# Nanobody Variants Against a Vibrio Glycerol Dehydratase Reactivase Subunit

The target is a Vibrio protein of the glycerol dehydratase reactivase beta/small subunit family.

Target sequence: MINASENSPCIYLWHTTATLLDRWLPVLHGIEEEGIPVKTSHRANYELNANASEAARLSALGVGIACDETTVVLQQKNLDQNHPLFRITNSETTSYKELKVLGHNAARLVKGLPFK

Starting nanobody, numbered sequentially along the chain: QVQLVESGGGLVQAGGSLRLSCAASGRTSSINAIGWFRQAPGKEREIVGAIFWPIRYTYYADSVRGRVTISRDYAQNTVYLQMNSLKPEDTAVYYCAALDPSGTYNPLSISSYDYWGQGTQVTVSS

Computed backbone of the complex, before any changes:
């Protein structure tokens, strides 16, 4: 029963850092609040637009996220890898709320709902 | 490099409807999103909603959700804002703006929008 859900379709979030940085946890919180599964993985390649596009194409839900130390990118599988939907650098003005909304909107892409 | 021209504003009674148009021209091929914004007298400019190119996803601010619809005519390169059930507090100058992605950007943030139209006045009488 539990093992059947391990292969469930999910949004992929790939991070170039060895572990996912705490600054990106609000993105996961937003996805979780929408009820969509997300799987995180380390990928050493630091080309974020390419990573987000590939994550989106490998995701059965068609949505991929890539992040490094400062920047998070949200992408949908059918879009040009050079022009992702969102590319947000975490500056001192980037809030928890803004990053959580990004997570909500990743899930809303899956659901076909308008962005929040 | 991108020119935006709003039209369709005017005077309407409360409860009425109005459709605004935003005609885009110039180098529009890289535009990521078109947003509608408004500024009431003495207030800061605020987002009304946005439409994303090319997947046609939309965003609406809470204050207008359920009363407005944003759509696009690809053949005319025009974005529309359909506003229904208008209230006096909807009185404002309405602007369309275009986001040309470079570096960092968030289509839900006014600071990410690069090109702006001149605005069109909407006045809702009680």
């Amino acid at each position: 029963m539990i093992n059947a859900s391990e292969n469930s379709p999910c949004i992929y979030l790939w991070h170039t850092t060895a572990t996912l940085l705490d600054r990106w946890l609000p993105v996961l919180h937003g996805i979780e609040e929408e009820g969509i599964p997300v799987k995180t993985s380390h990928r050493a390649n630091y080309e974020l637009n390419a990573n987000a596009s590939e994550a989106a194409r490998l995701s059965a839900l068609g949505v991929g996220i890539a992040c490094d130390e400062t920047t998070v990118v949200l992408q949908q599988k059918n879009l040009d890898q050079n022009h992702p939907l969102f590319r947000i650098t975490n500056s001192e003005t980037t809030s928890y709320k803004e990053l959580k909304v990004l997570g909500h909107n990743a899930a809303r892409l899956v659901k076909g709902l308008p962005f929040k | 490099q991108v020119q935006l021209v709003e039209s369709g504003g005017g005077l309407v009674q409360a409860g009425g409807s109005l459709r605004l148009s935003c005609a885009a021209s110039g180098r529009t091929s890289s535009i990521n999103a078109i947003g509608w914004f408004r500024q009431a007298p003495g207030k800061e400019r605020e987002i009304v909603g946005a439409i994303f190119w090319p997947i046609r996803y939309t965003y609406y601010a809470d204050s207008v959700r359920g009363r407005v619809t944003i759509s696009r005519d690809y053949a005319q390169n025009t974005v529309y804002l359909q506003m229904n059930s208008l209230k006096p507090e909807d009185t404002a100058v309405y602007y369309c703006a275009a986001l040309d992605p470079s570096g960092t950007y968030n289509p839900l943030s006014i600071s990410s929008y690069d090109y702006w139209g001149q605005g069109t006045q909407v006045t809702v009488s009680s």

All structures and binding effects described here are computed, not measured.

## The binder's CDR3 loop

Does the P107V variant gain or lose predicted affinity relative to the starting baseline?

Prediction: It loses a great deal. Binder P107 rests against target F86, and with valine the model finds no reliable binding position. Proline's rigid ring may hold CDR3 in shape.

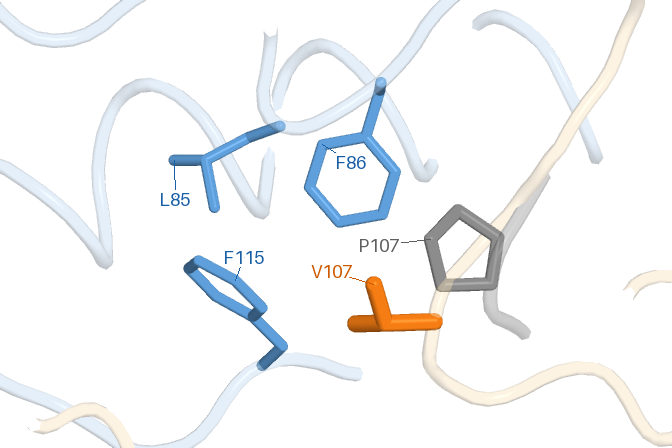
P107V near target L85, F86 and F115, with the old side chain gray, the new one orange and target residues blue. Here and below, any dashes link polar atoms that lie close in one sampled model; the text goes by what most predictions agree on, which may be fewer bonds.

Up, down or flat: how does T104R affect modelled binding?

Prediction: Sharply down. Binder T104 hydrogen-bonds to the backbone of target R87 and T89, whereas the arginine variant has no dependable placement. A long, positive side chain may fit poorly against this strand, especially near target R87.

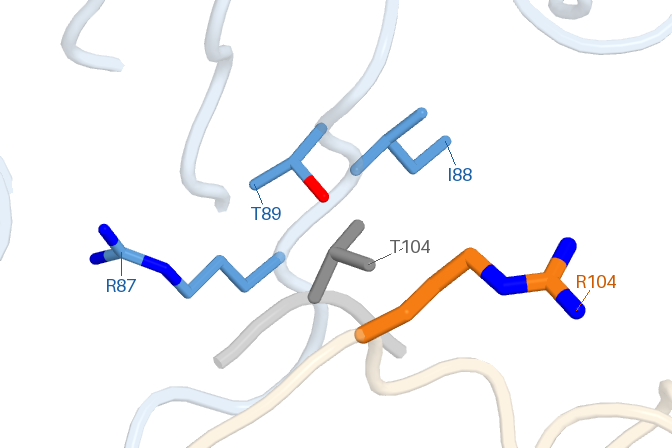
T104R near target R87, I88 and T89.

Is predicted binding impaired by L108W?

Prediction: Yes, severely. Binder L108 also leans on target F86, and the tryptophan variant fails to dock convincingly. Both residues are hydrophobic, so size or shape is the likely problem.

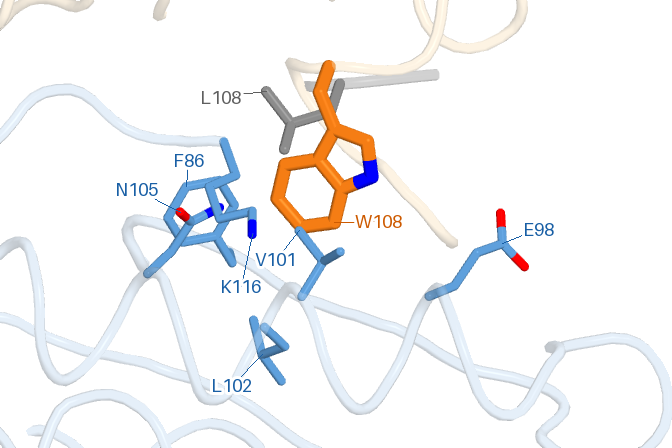
L108W near target F86, E98, V101 and N105.

## CDR2 and the aromatic contacts

Is the Y57Q variant expected to retain less affinity than the baseline?

Prediction: No, it holds much more. Binder Y57 lies against target L109, G112 and F115 and hydrogen-bonds to the L109 backbone. Glutamine still touches target L109 and F115 but bonds to the L113 backbone instead, suggesting that a flexible amide suits this loop.

Elsewhere, binder I55 reaches target Q76 and binder Y105 meets target P84, while binder T104 loses its bond to the target T89 backbone. Y57Q joins the baseline.

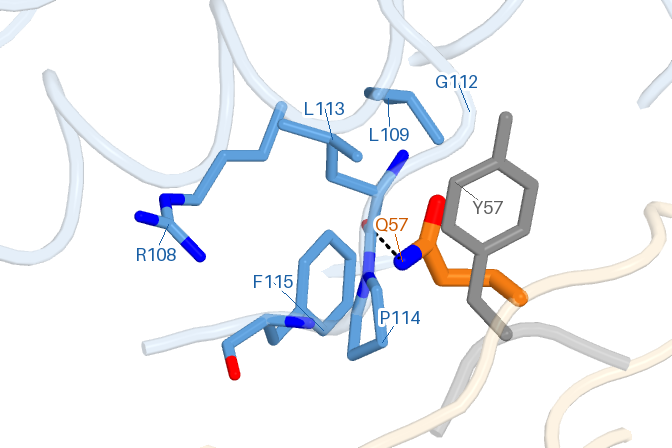
Y57Q near target L109, G112, L113 and F115.

Does Y105F raise or lower computed affinity?

Prediction: It lowers it greatly. Phenylalanine keeps binder Y105's contacts with target P84, F86 and R87, including the backbone pairing with R87, and adds L85. It lacks the hydroxyl that bonds to the target P84 backbone, though this comparison alone cannot establish that as the cause.

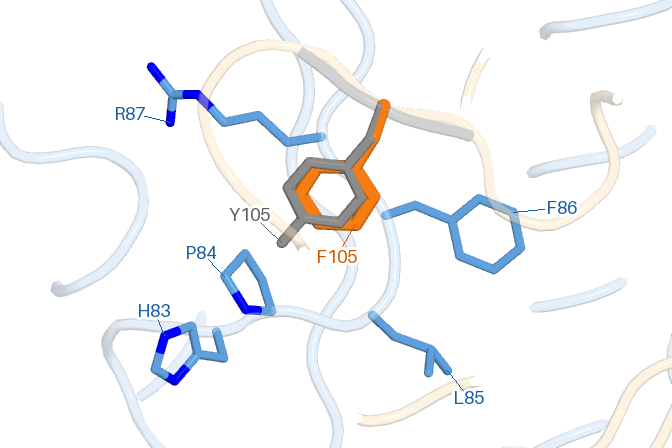
Y105F near target P84, L85, F86 and R87.

Does F52Y move predicted binding up, down or not at all?

Prediction: Far down. Binder F52 nestles against target L85 and F115. Tyrosine keeps L85, trades F115 for L79 and bonds to the target H83 backbone.

Meanwhile, binder Y105 gains target L85 but stops packing against F86 and R87, and binder G103 loses its bond to target R87. Accommodating the hydroxyl may disturb CDR3's fit.

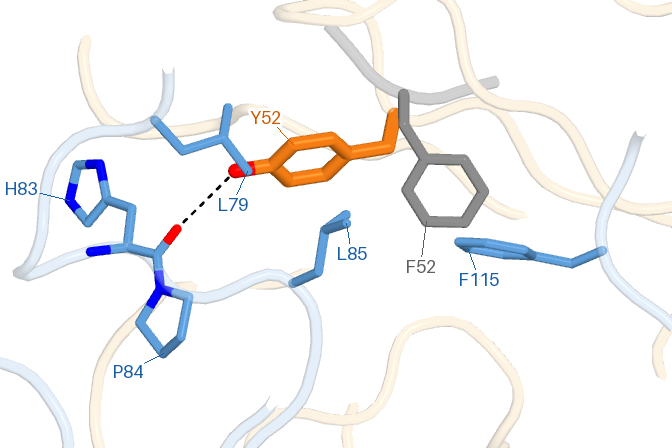
F52Y near target L79, H83, L85 and F115.

Does Y59E impair modelled binding?

Prediction: Yes, badly. Binder Y59 covers target F115 and K116, and with glutamate the complex becomes uncertain. A negative charge could in principle pair with the lysine, but it probably cannot replace the ring's broad surface.

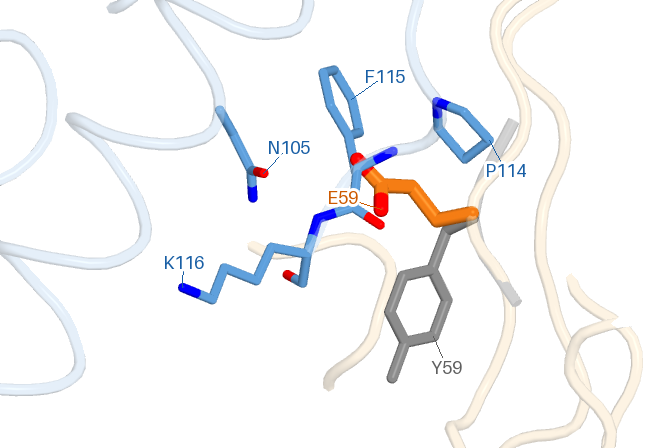
Y59E, laid onto the earlier design's pose, near target P114, F115 and K116.

Does the P54K variant keep less predicted affinity than the baseline?

Prediction: No, it holds more. Binder P54 sits against target L79, which lysine only grazes. However, binder N32 gains bonds to the backbone of target P84 and L85, and binder Q57 to that of target F115.

Binder Q57 also leaves target L109, and binder L108 leaves target F115. The benefit seems indirect, perhaps because removing proline lets CDR2 settle differently. P54K joins Y57Q in the baseline.

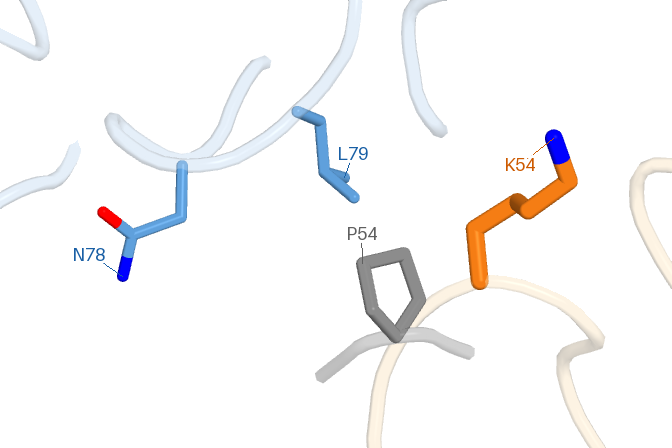
P54K near target N78 and L79.

## Polar side chains across the three loops

Is the N32T variant expected to gain or lose affinity?

Prediction: Neither; affinity is roughly conserved. In CDR1, binder N32 bonds to the backbone of target P84 and L85, while threonine merely brushes target H83. Those bonds therefore appear dispensable, and the baseline keeps asparagine.

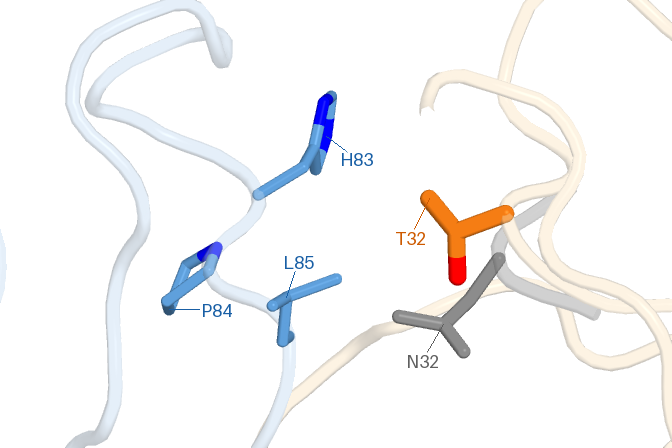
N32T near target H83, P84 and L85.

Up, down or flat: what does N106H do to computed binding?

Prediction: Down. Histidine preserves binder N106's packing against target F86 and I88 but drops its hydrogen bond to target E98. Binder K54 gains contact with target L79, yet the amide's bond to the helix plausibly matters more.

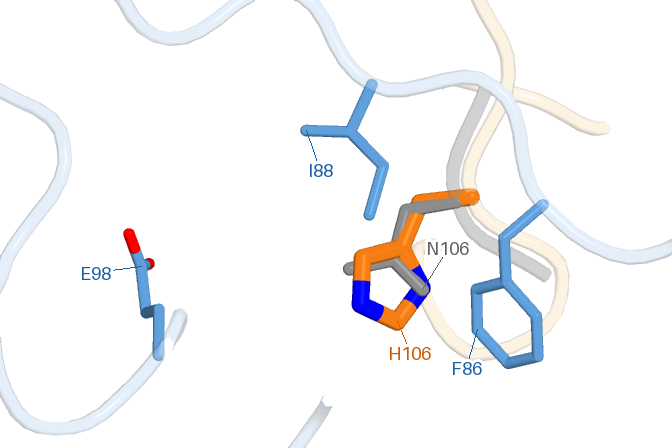
N106H near target F86, I88 and E98.

Is predicted binding weakened by Q57F?

Prediction: Yes, it is weakened. Phenylalanine spreads across target L109, G112, L113 and F115 but cannot make binder Q57's bond to the F115 backbone. Both aromatic residues at this position trail glutamine, so polar fit seems to count for more than coverage.

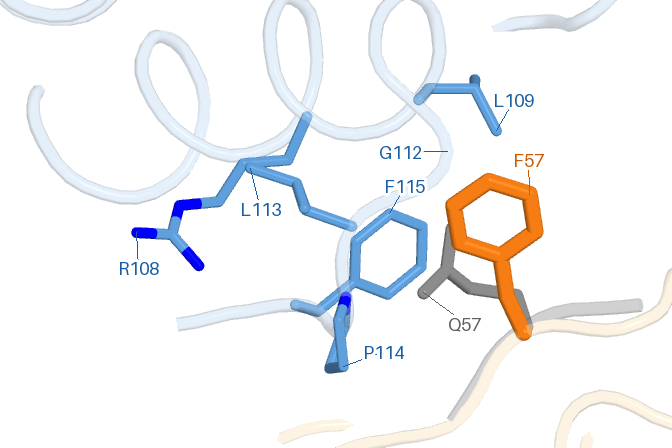
Q57F near target L109, G112, L113 and F115.

## Contacts with the target's loops

Does the N32R variant retain less modelled affinity than the baseline?

Prediction: Yes, it retains less. Arginine exchanges asparagine's backbone bonds for a salt bridge with target D80, plus packing and a hydrogen bond with target H83. Binder N106, however, loses its bond to target E98. As with N106H, that loss may outweigh the new contacts.

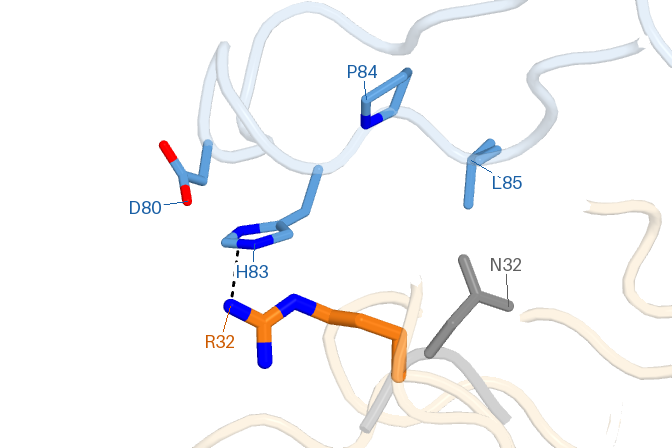
N32R near target D80, H83, P84 and L85.

Does the P101L variant gain or lose predicted affinity?

Prediction: It loses heavily. Leucine touches target H83 just as binder P101 does, but binder N32 loses its bond to target P84 and binder Y105 no longer packs there. Proline probably helps by positioning its neighbors.

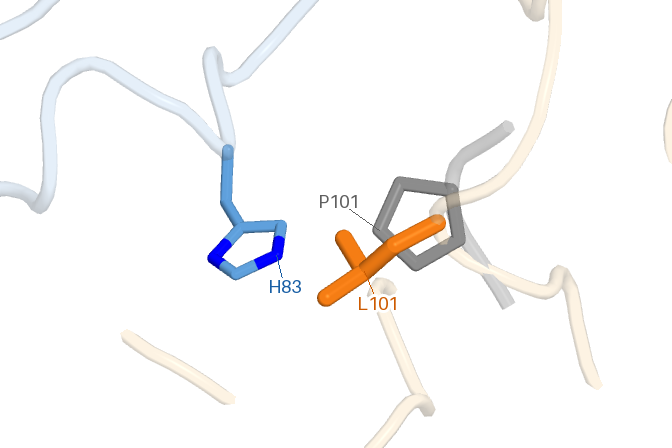
P101L near target H83.

With P54K now present, does Y105F send modelled binding up, down or nowhere?

Prediction: It stays about flat. Phenylalanine again loses the bond to the target P84 backbone and adds contact with target L85, and binder P101 slips off target H83.

The local changes match those of the earlier Y105F variant, so they do not explain the different outcome. The hydroxyl's value may depend on the surrounding sequence, or the computation may vary. The baseline keeps tyrosine.

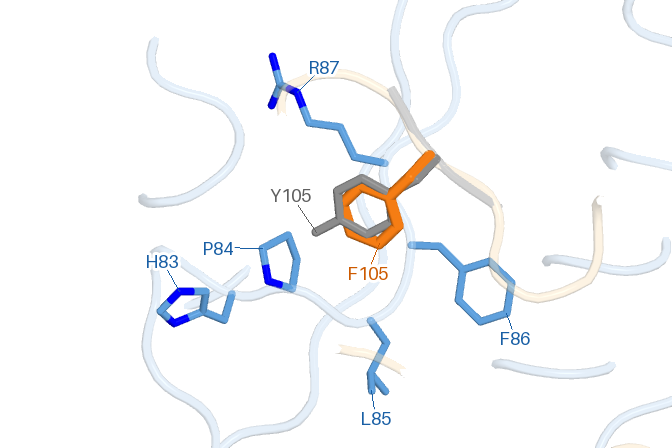
Y105F near target H83, P84, L85, F86 and R87.

Is computed binding impaired by N32D?

Prediction: Yes, strongly. Aspartate cannot donate asparagine's hydrogen bonds and scarcely reaches target H83. Binder Q57 also loses its bond to target F115, and binder T104 its contacts with target I88 and T89.

Threonine gives up the same local bonds at no clear cost, so the likelier cause is negative charge near the target's backbone carbonyls.

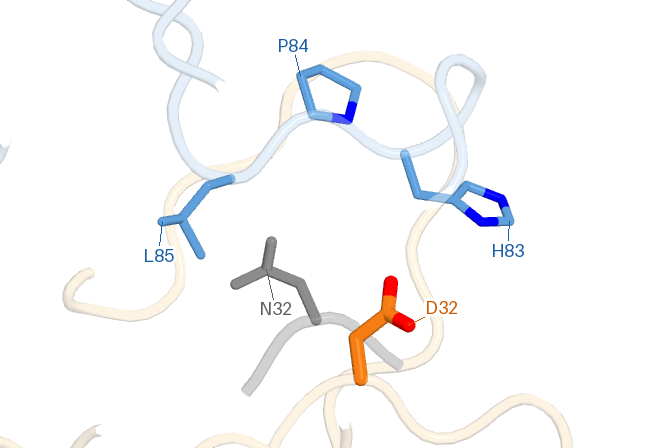
N32D near target H83, P84 and L85.

On the baseline carrying P54K, is Y59E expected to leave less affinity?

Prediction: Yes, far less. Replacing binder Y59, which still covers target F115 and K116, again leaves no trustworthy model of the complex. The repeated result supports a role for the ring, a penalty for the charge, or both.

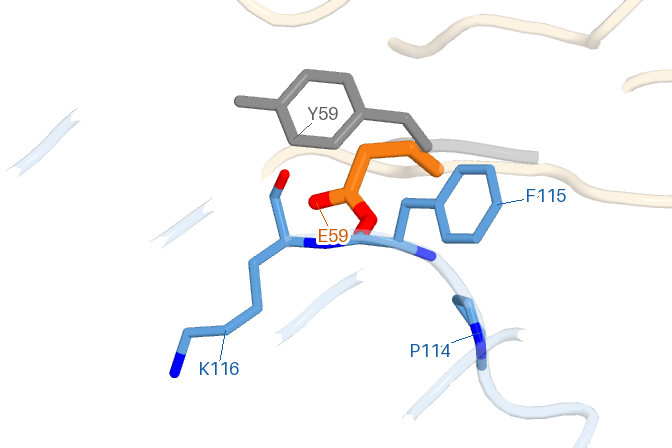
Y59E near target P114, F115 and K116.

## The whole interface

The best design is P54K/Y57Q, with a confidently modelled interface and much better predicted binding than the starting nanobody.

Final sequence: QVQLVESGGGLVQAGGSLRLSCAASGRTSSINAIGWFRQAPGKEREIVGAIFWKIRQTYYADSVRGRVTISRDYAQNTVYLQMNSLKPEDTAVYYCAALDPSGTYNPLSISSYDYWGQGTQVTVSS

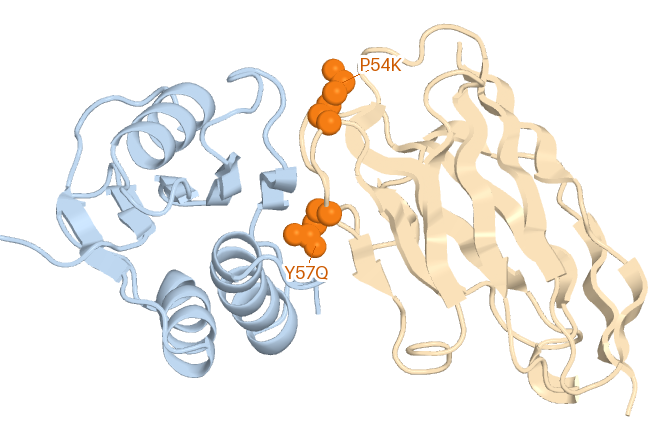
The final complex, with the target pale blue, the binder pale orange and the P54K/Y57Q side chains as orange spheres.

The predictions favor hydrophobic cover for target F86 and F115. Binder F52 touches both, P107 and L108 meet F86, and Y59 lies over F115 and K116. Binder T58 and Y105 pair with the backbone of target F115 and R87, respectively. At binder position 105, tyrosine is the safer aromatic residue.

Modest polar side chains are favored around this core: binder Q57 for the target F115 backbone, T104 for target T89 and N106 for target E98. Binder position 32 accepts the small, neutral asparagine or threonine, and position 54 does better with lysine than proline.

The predictions disfavor replacing the binder's CDR3 prolines, enlarging its residues at 52, 104, 106 or 108, placing a ring at 57, or adding charge at 32 or glutamate at 59. A new contact is no guarantee of improvement, particularly when existing ones are lost elsewhere.